Interviewer: What is the target?

Designer: A hemerythrin domain-containing protein from a Tissierellia bacterium, or possibly one domain of it. Our nanobody sits against its helices. Every structure and binding effect here is inferred by computation, not observed.

Interviewer: The target sequence is: MNISNLTRQHEEIRACMDNVLNYISKNNLADSAADIAKELNMLAGKLKIHLISENDFLYPDLLKSSNLKVKELAEAYMDEMTSIGDKFMKYKDNYNTKTKIESNVDAFIRDTKETFQLLEVRLNKEDKELYPKL

The starting nanobody, our first baseline, is: QVQLVESGGGSVQAGGSLRLSCAASGYTSSIRSTAWFRQAPGKGDERVAVITKFGLFTNYADSVKGRFTISQDNAKNTVYLQMNSLKPEDTALYYCASSDTMDTGSDFDNWGQGTQVTVSS

Predicted complex (target, then binder):
């Protein structure tokens, strides 16, 4: 697995997040809820592919690294990403249809803030701390 | 290459208000968060407020919470800091910074030169 493919997957995930945030920023959720649900389902698929790329192919090799710093980062990031992935999938299941989003708009916005911030922090750690060391 | 230019500073009596502007130019599509910082004598640098792209996330320093409001106008590529109920302790050089991530705990990449705010008793 090369880093440029992982970086591309990060940008695709960010693009989906940005599309959702842009819909929310228009303050027009009634017109956008179906499109938001579609973006959340697409984001879930892209995140799943990315987690497989990292957890099944990248991190196992990094955990065997003779570079102790890379190994420590890989251990920390792999555990963290499993937790974030689980939180995202629960969030996606709560809001993956127009009806679910419309039934509690305030909770949707709050949960989106929390979930997307966790993802952004995690992607940024890889982009800025881990990937450059590889 | 992003350029940030602050304006709106000046002198005001305690209890007064000012509105600062941070105008961005250049590759503004790369901006995913913008923050206001201040440097006051004896206190060092303090991040006062931050706002992310699309406006969903904002955060404030405890020292200004309830008195300052960060906002943005995307059409003008401008971020504002509305400062109300100003105190002499708010006297500082105020400057903005931008970043290419919505991780507001990360370092900022571009910095403005600043605008002076002076609050007299």
């Amino acid at each position: 697995m090369n880093i440029s493919n992982l970086t591309r997957q990060h940008e695709e995930i960010r693009a989906c997040m940005d599309n959702v945030l842009n819909y929310i920023s228009k303050n027009n959720l009634a017109d956008s809820a179906a499109d938001i649900a579609k973006e959340l389902n697409m984001l879930a698929g892209k995140l799943k592919i990315h987690l497989i790329s990292e957890n099944d192919f990248l991190y196992p090799d990094l955990l065997k690294s003779s570079n102790l710093k890379v190994k420590e980062l890989a251990e920390a990031y792999m555990d963290e990403m499993t937790s974030i992935g689980d939180k995202f999938m629960k969030y996606k299941d709560n809001y993956n249809t127009k009806t679910k989003i419309e039934s509690n708009v305030d909770a949707f916005i709050r949960d989106t803030k929390e979930t997307f911030q966790l993802l952004e922090v995690r992607l940024n750690k890889e982009d800025k701390e881990l990937y450059p060391k590889l | 290459q992003v350029q940030l230019v602050e304006s709106g500073g000046g002198s005001v009596q305690a209890g007064g208000s000012l509105r600062l502007s941070c105008a961005a130019s250049g590759y503004t599509s790369s901006i995913r968060s913008t923050a206001w910082f201040r440097q006051a004598p004896g206190k060092g640098d303090e991040r006062v407020a931050v706002i992310t792209k699309f406006g969903l996330f904002t955060n404030y320093a405890d020292s200004v919470k309830g008195r300052f409001t960060i906002s943005q106008d995307n059409a003008k590529n401008t971020v504002y800091l509305q400062m109300n109920s100003l105190k002499p302790e708010d006297t500082a050089l105020y400057y903005c910074a931008s970043s290419d991530t919505m991780d507001t705990g990360s370092d900022f990449d571009n910095w403005g030169q600043g605008t002076q705010v002076t609050v007299s008793s």

Numbering each chain sequentially, what is the site like?

Designer: The target offers hydrophobic Leu21 amid charged and polar residues, including Asp18, Lys113, Glu120 and Asn124. The binder meets them with Arg32 in CDR1, Phe54, Leu56 and Phe57 in CDR2, and much of CDR3.

Interviewer: Binder Phe54 rests against target Asp18, Leu21 and Asn22. What does F54S do?

Designer: The mutant is predicted to bind far more weakly, with no reliable pose. Serine is probably too small and polar to cover Leu21.

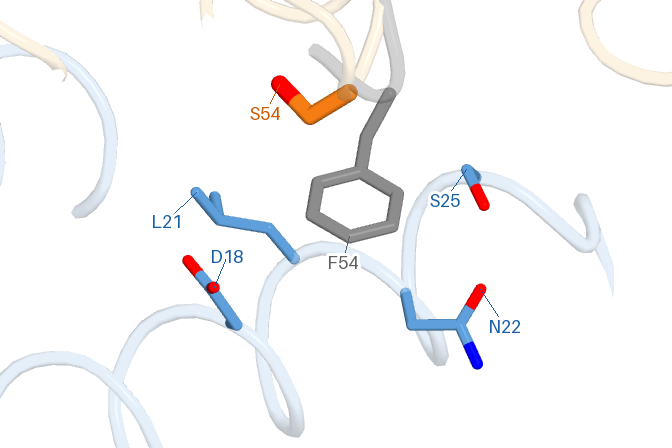
F54S (old side chain gray, new orange) overlaid on the baseline pose near target Asp18, Leu21 and Asn22 (blue). Only one of the repeated predictions is pictured each time, with dashes for its possible hydrogen bonds; only those that persist from model to model count as bonds in the text.

Interviewer: And F54Y with T104A? In CDR3, Thr104 only grazes target Gln117.

Designer: The pair is computed to be highly unfavorable, and no clear pose emerges. The added hydroxyl may fit poorly, but neither mutation is isolated.

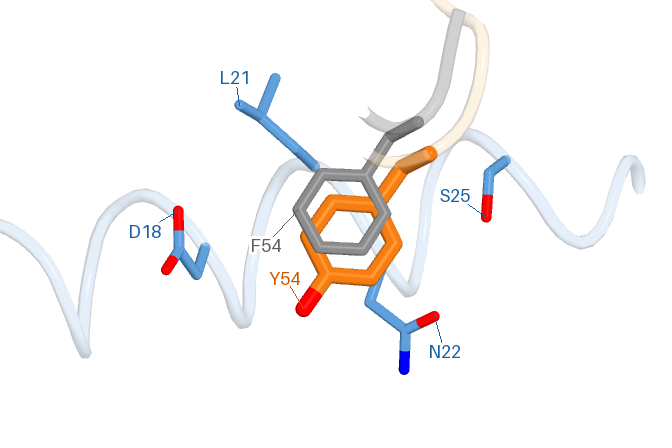
F54Y near target Asp18, Leu21 and Asn22.

Interviewer: What about F54M, at that same contact?

Designer: The modelled interface deteriorates sharply, leaving the placement uncertain. Hydrophobicity alone seems insufficient; the flat, rigid ring may matter.

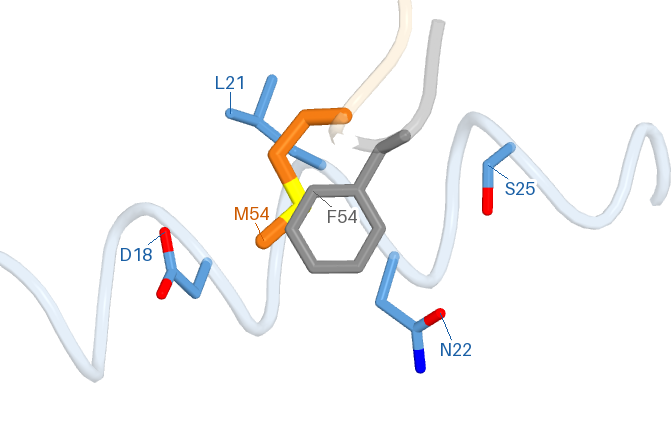
F54M overlaid on the baseline pose near target Asp18, Leu21 and Asn22.

Interviewer: Binder Phe57 lies against target Lys113 and Gln117. How does F57T fare?

Designer: It is much less likely to bind, by the model, and has no dependable pose. Threonine presumably cannot cover those long side chains as a ring does.

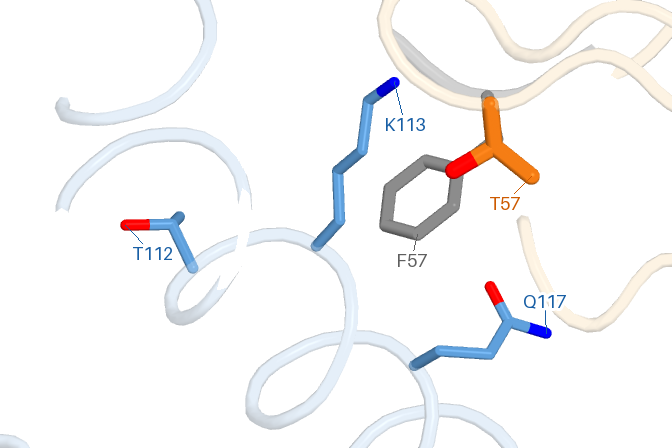
F57T overlaid on the baseline pose near target Lys113 and Gln117.

Interviewer: In CDR3, Met102 touches target Leu21 and Glu120. What happens with M102Y?

Designer: This mutant is predicted to bind more tightly and becomes the baseline. Tyr102 keeps both contacts, packs against and hydrogen-bonds to target Asp18, and makes a backbone hydrogen bond with Gln117. A ring with a polar tip seems suited to this mixed surface. Binder Arg32 switches a salt bridge from target Glu120 to Glu11, while binder Asp100 loses its bridge to target Lys128.

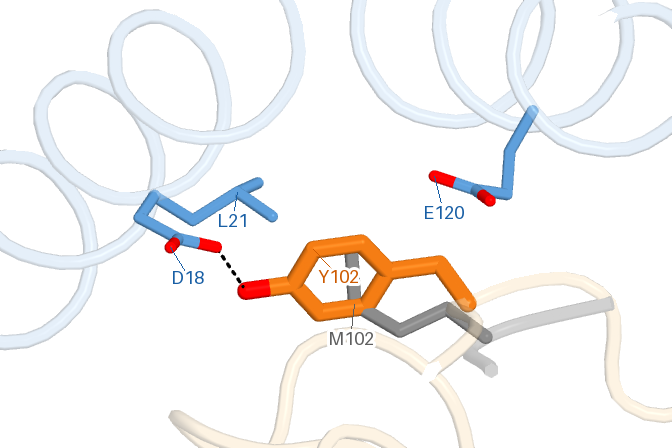
M102Y near target Asp18, Leu21 and Glu120.

Interviewer: Binder Arg32 now pairs with target Glu11 and Asp18 while lying against the like-charged Arg14. What about R32K?

Designer: Predicted binding is far weaker, without a trustworthy pose. Charge alone apparently falls short: arginine's broad guanidinium group may span two carboxylates more readily than lysine's amine.

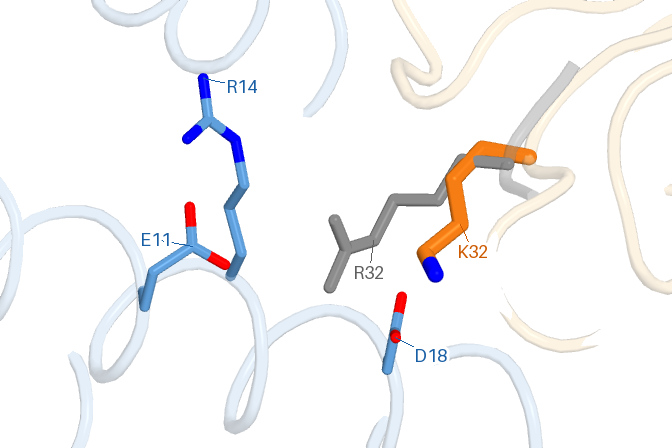
R32K near target Glu11, Arg14 and Asp18.

Interviewer: And Y102W, replacing the tyrosine that contacts target Asp18, Leu21, Gln117 and Glu120?

Designer: That is computed to be unfavorable, so tyrosine stays. Trp102 touches target Met17, Leu21, Phe116 and Glu120 but loses the hydrogen bonds to Asp18 and Gln117, which extra bulk evidently does not repay.

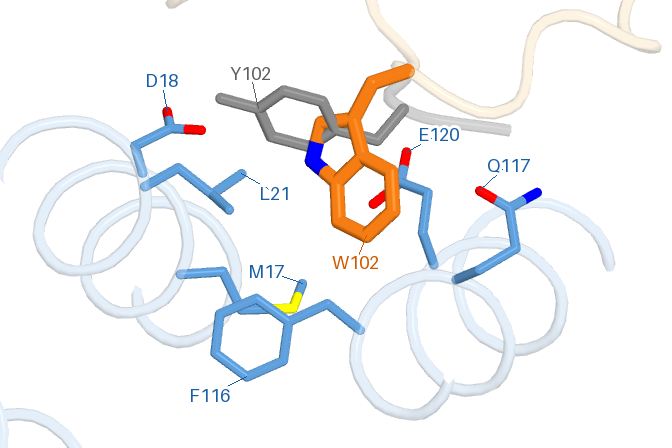
Y102W near target Met17, Asp18, Leu21, Phe116 and Glu120.

Interviewer: Consider F57W with T101N. Binder Phe57 currently touches target Lys113, while Thr101 hydrogen-bonds to target Glu120 and also contacts Asn124.

Designer: The modelled interface improves greatly, and both mutations enter the baseline. Trp57 spreads across target Leu21, Lys113 and Phe116, hydrogen-bonding to the Lys113 backbone. Asn101 touches target Arg14, Glu120 and Asn124, with its hydrogen bond now to Asn124. Binder Tyr102 also reaches target Met17. Broader packing and new polar pairing could both help; the credit cannot be divided.

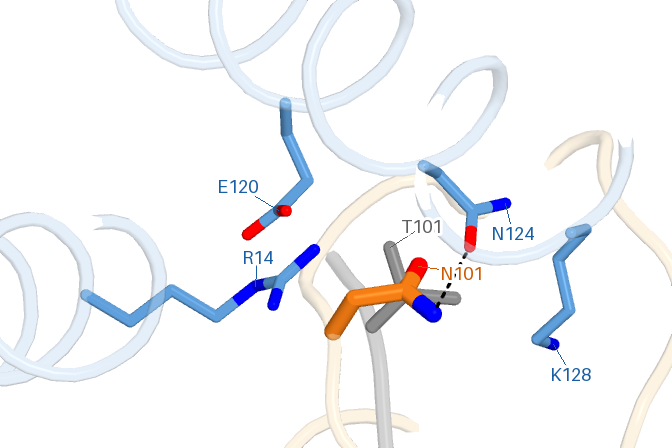
T101N near target Arg14, Glu120 and Asn124.

Interviewer: Binder Leu56 sits against target Leu21 and Lys113. What does L56D do?

Designer: By the model, binding becomes much less likely, with no settled pose. Despite the nearby lysine, burying a carboxylate beside Leu21 is probably costly.

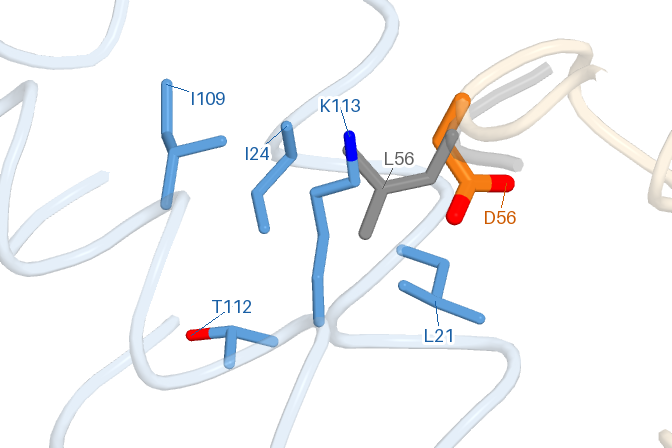
L56D overlaid on the baseline pose near target Leu21 and Lys113.

Interviewer: Suppose L56D is joined by R32Y, replacing the arginine that bridges target Glu11 and Asp18?

Designer: The mutant is predicted to bind far more weakly and lacks a reliable pose. Tyrosine cannot form salt bridges, but L56D alone already does this, so we learn little about R32Y.

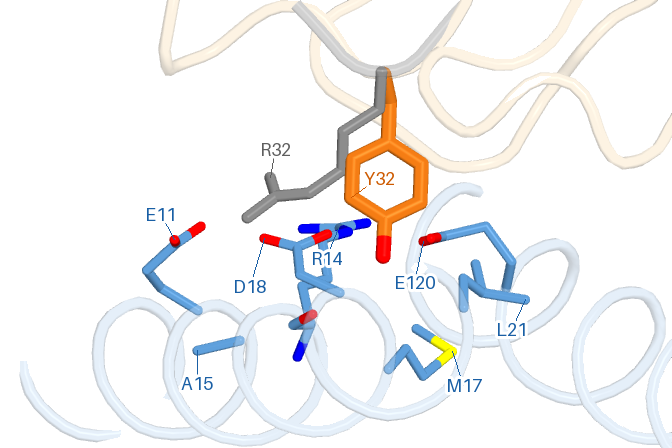
R32Y overlaid on the baseline pose near target Glu11, Arg14 and Asp18.

Interviewer: Binder Trp57 covers target Leu21, Lys113 and Phe116. What about W57G?

Designer: It is computed to be strongly unfavorable, with the placement unresolved. Glycine removes the packing surface and may loosen the loop.

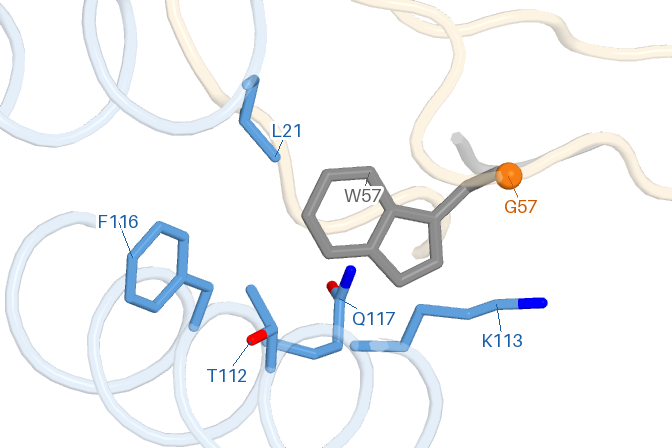
W57G overlaid on the baseline pose near target Leu21, Lys113 and Phe116.

Interviewer: Binder Thr104 has a backbone hydrogen bond with target Gln117. How does T104N compare?

Designer: Predicted binding is essentially unchanged, and the baseline stands. Asn104 keeps that bond and adds packing against Gln117, perhaps offset by binder Trp57 losing its hydrogen bond and Asn101 some packing.

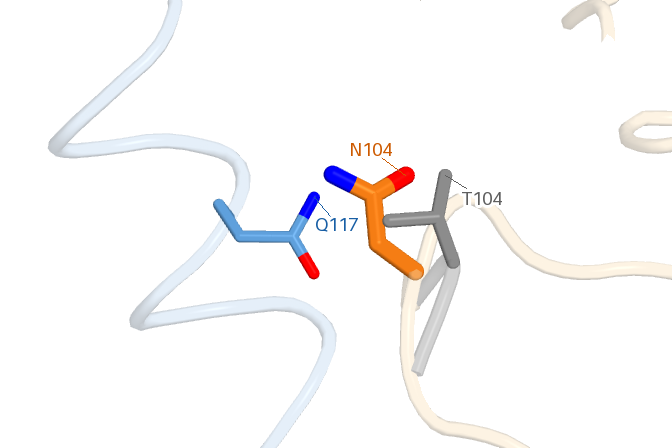
T104N beside target Gln117.

Interviewer: And W57R, in place of the ring over target Leu21, Lys113 and Phe116?

Designer: The modelled interface deteriorates severely, and no convincing pose remains. Arginine probably brings unwelcome positive charge toward Lys113 while covering the hydrophobic residues poorly.

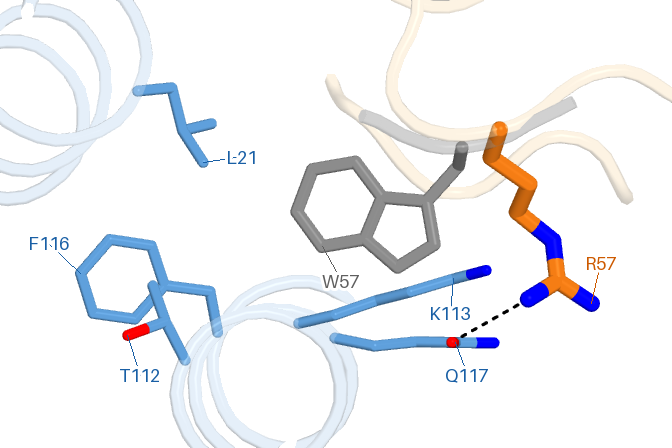
W57R near target Leu21, Lys113 and Phe116.

Interviewer: Asp107, in CDR3, has no lasting target contact. What does D107W do?

Designer: It is computed to be about neutral and is not kept. Trp107 touches target Asn124, Lys125, Lys128 and Glu129, and binder Asp100 regains its salt bridge. These added contacts do not explain the flat result, though a charged rim may offer tryptophan little.

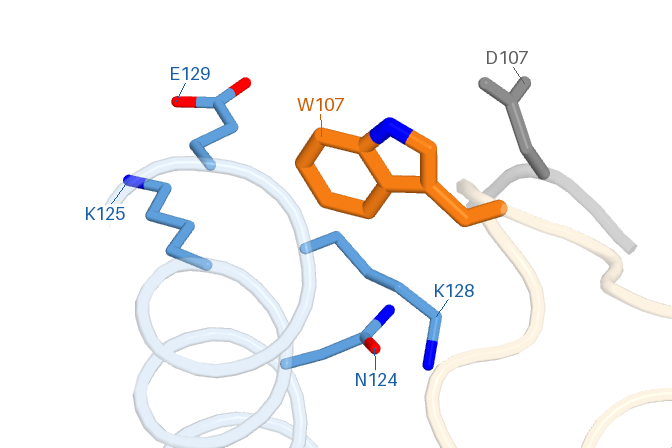
D107W near target Asn124, Lys125, Lys128 and Glu129.

Interviewer: Binder Asp103 lies against target Glu120, Val121 and Asn124. What about D103G?

Designer: That mutant is far less likely to bind, by the model, which cannot place it reliably. Lost packing or a more flexible CDR3 could be responsible.

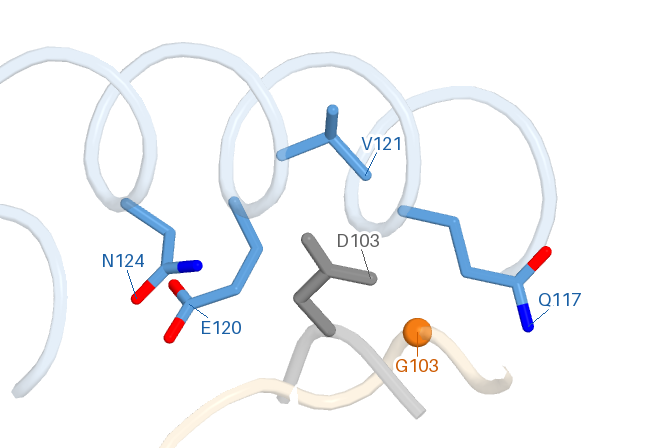
D103G near target Glu120, Val121 and Asn124.

Interviewer: Take L56F with W57F. Both original residues touch target Leu21 and Lys113, and Trp57 also reaches Phe116.

Designer: Together they are predicted to bind much more weakly. Phe56 keeps leucine's contacts and adds target Thr112, but Phe57 makes no stable contact. Losing tryptophan's packing and hydrogen bond is a plausible cause, though Phe56 might also displace its neighbor.

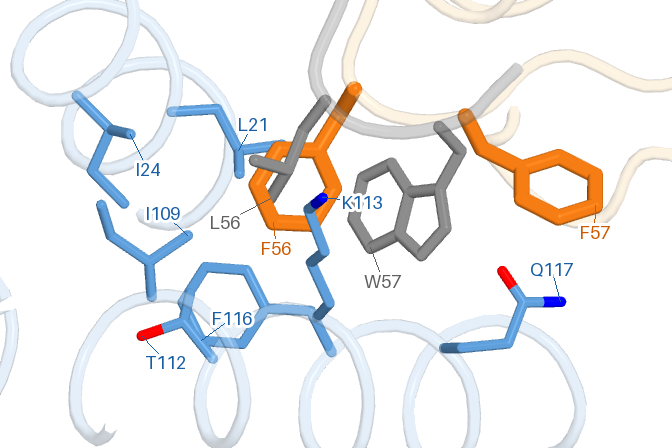
L56F and W57F near target Leu21, Thr112, Lys113 and Phe116.

Interviewer: What about R32E with F54L? Binder Arg32 bridges target Glu11 and Asp18; Phe54 covers Asp18, Leu21, Asn22 and now Ser25.

Designer: The combination is computed to be very unfavorable, without a clear pose. Glutamate would face two acids and leucine lacks the ring, so either could be responsible.

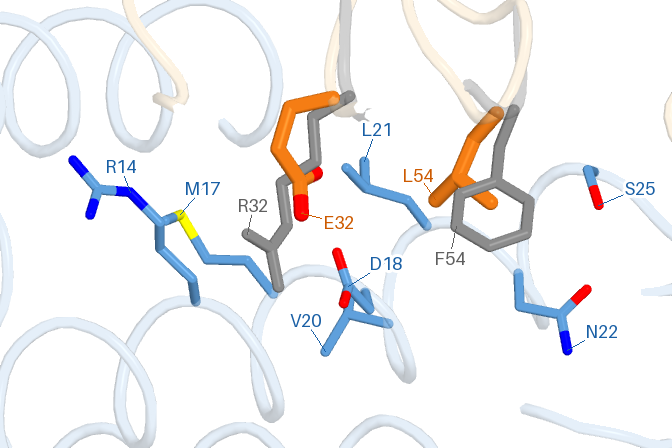
F54L and R32E overlaid on the baseline pose near target Arg14, Asp18, Leu21 and Asn22.

Interviewer: In CDR3, Ser106 hydrogen-bonds to target Asn124. What does S106G do?

Designer: The modelled interface improves, making this the baseline. Gly106 only brushes Asn124, so the contacts do not explain the gain. Glycine may let the loop settle more comfortably.

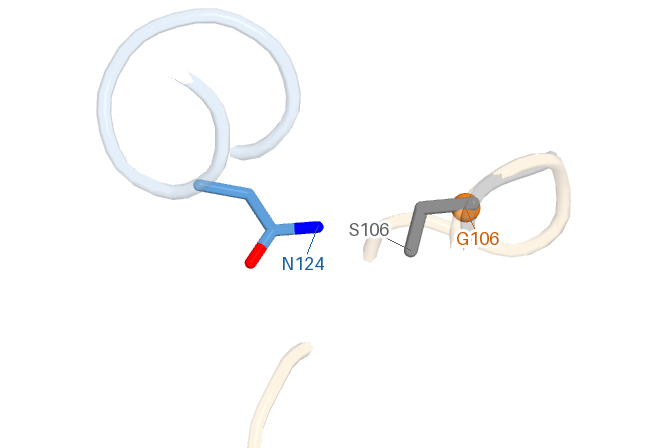
S106G beside target Asn124.

Interviewer: Which design comes out best overall?

Designer: The one carrying F57W, T101N, M102Y and S106G. It has a confidently modelled interface and is predicted to bind far more tightly than the start.

Its sequence is: QVQLVESGGGSVQAGGSLRLSCAASGYTSSIRSTAWFRQAPGKGDERVAVITKFGLWTNYADSVKGRFTISQDNAKNTVYLQMNSLKPEDTALYYCASSDNYDTGGDFDNWGQGTQVTVSS

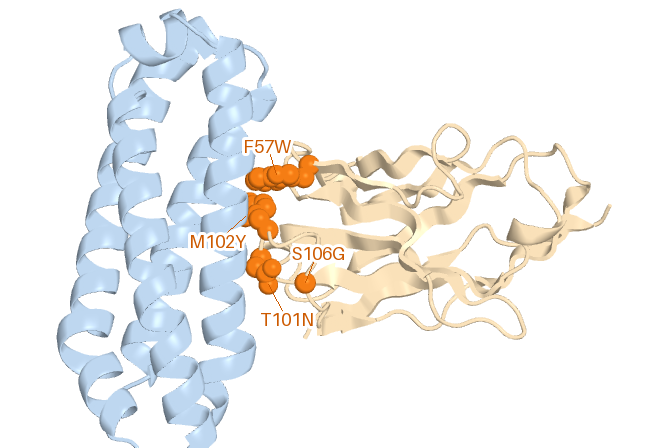
The final complex, target pale blue and binder pale orange, with mutated side chains as orange spheres.

Interviewer: So what does this target want from a binder?

Designer: The predictions favor surrounding target Leu21 with binder Phe54, Leu56, Trp57 and Tyr102, with tryptophan extending to target Lys113 and Phe116 and tyrosine hydrogen-bonding to Asp18. They favor binder Arg32 between target Glu11 and Asp18, and binder Asn101 and Asp103 against target Glu120 and Asn124, though Asn101 is only assessed alongside Trp57. Glycine suits binder position 106, while the mutations at 104 and 107 add little.

They argue against shrinking binder positions 54, 57 or 103, introducing aspartate at 56 or arginine at 57, and assuming that similar residues are interchangeable, such as lysine for Arg32 or tryptophan for Tyr102.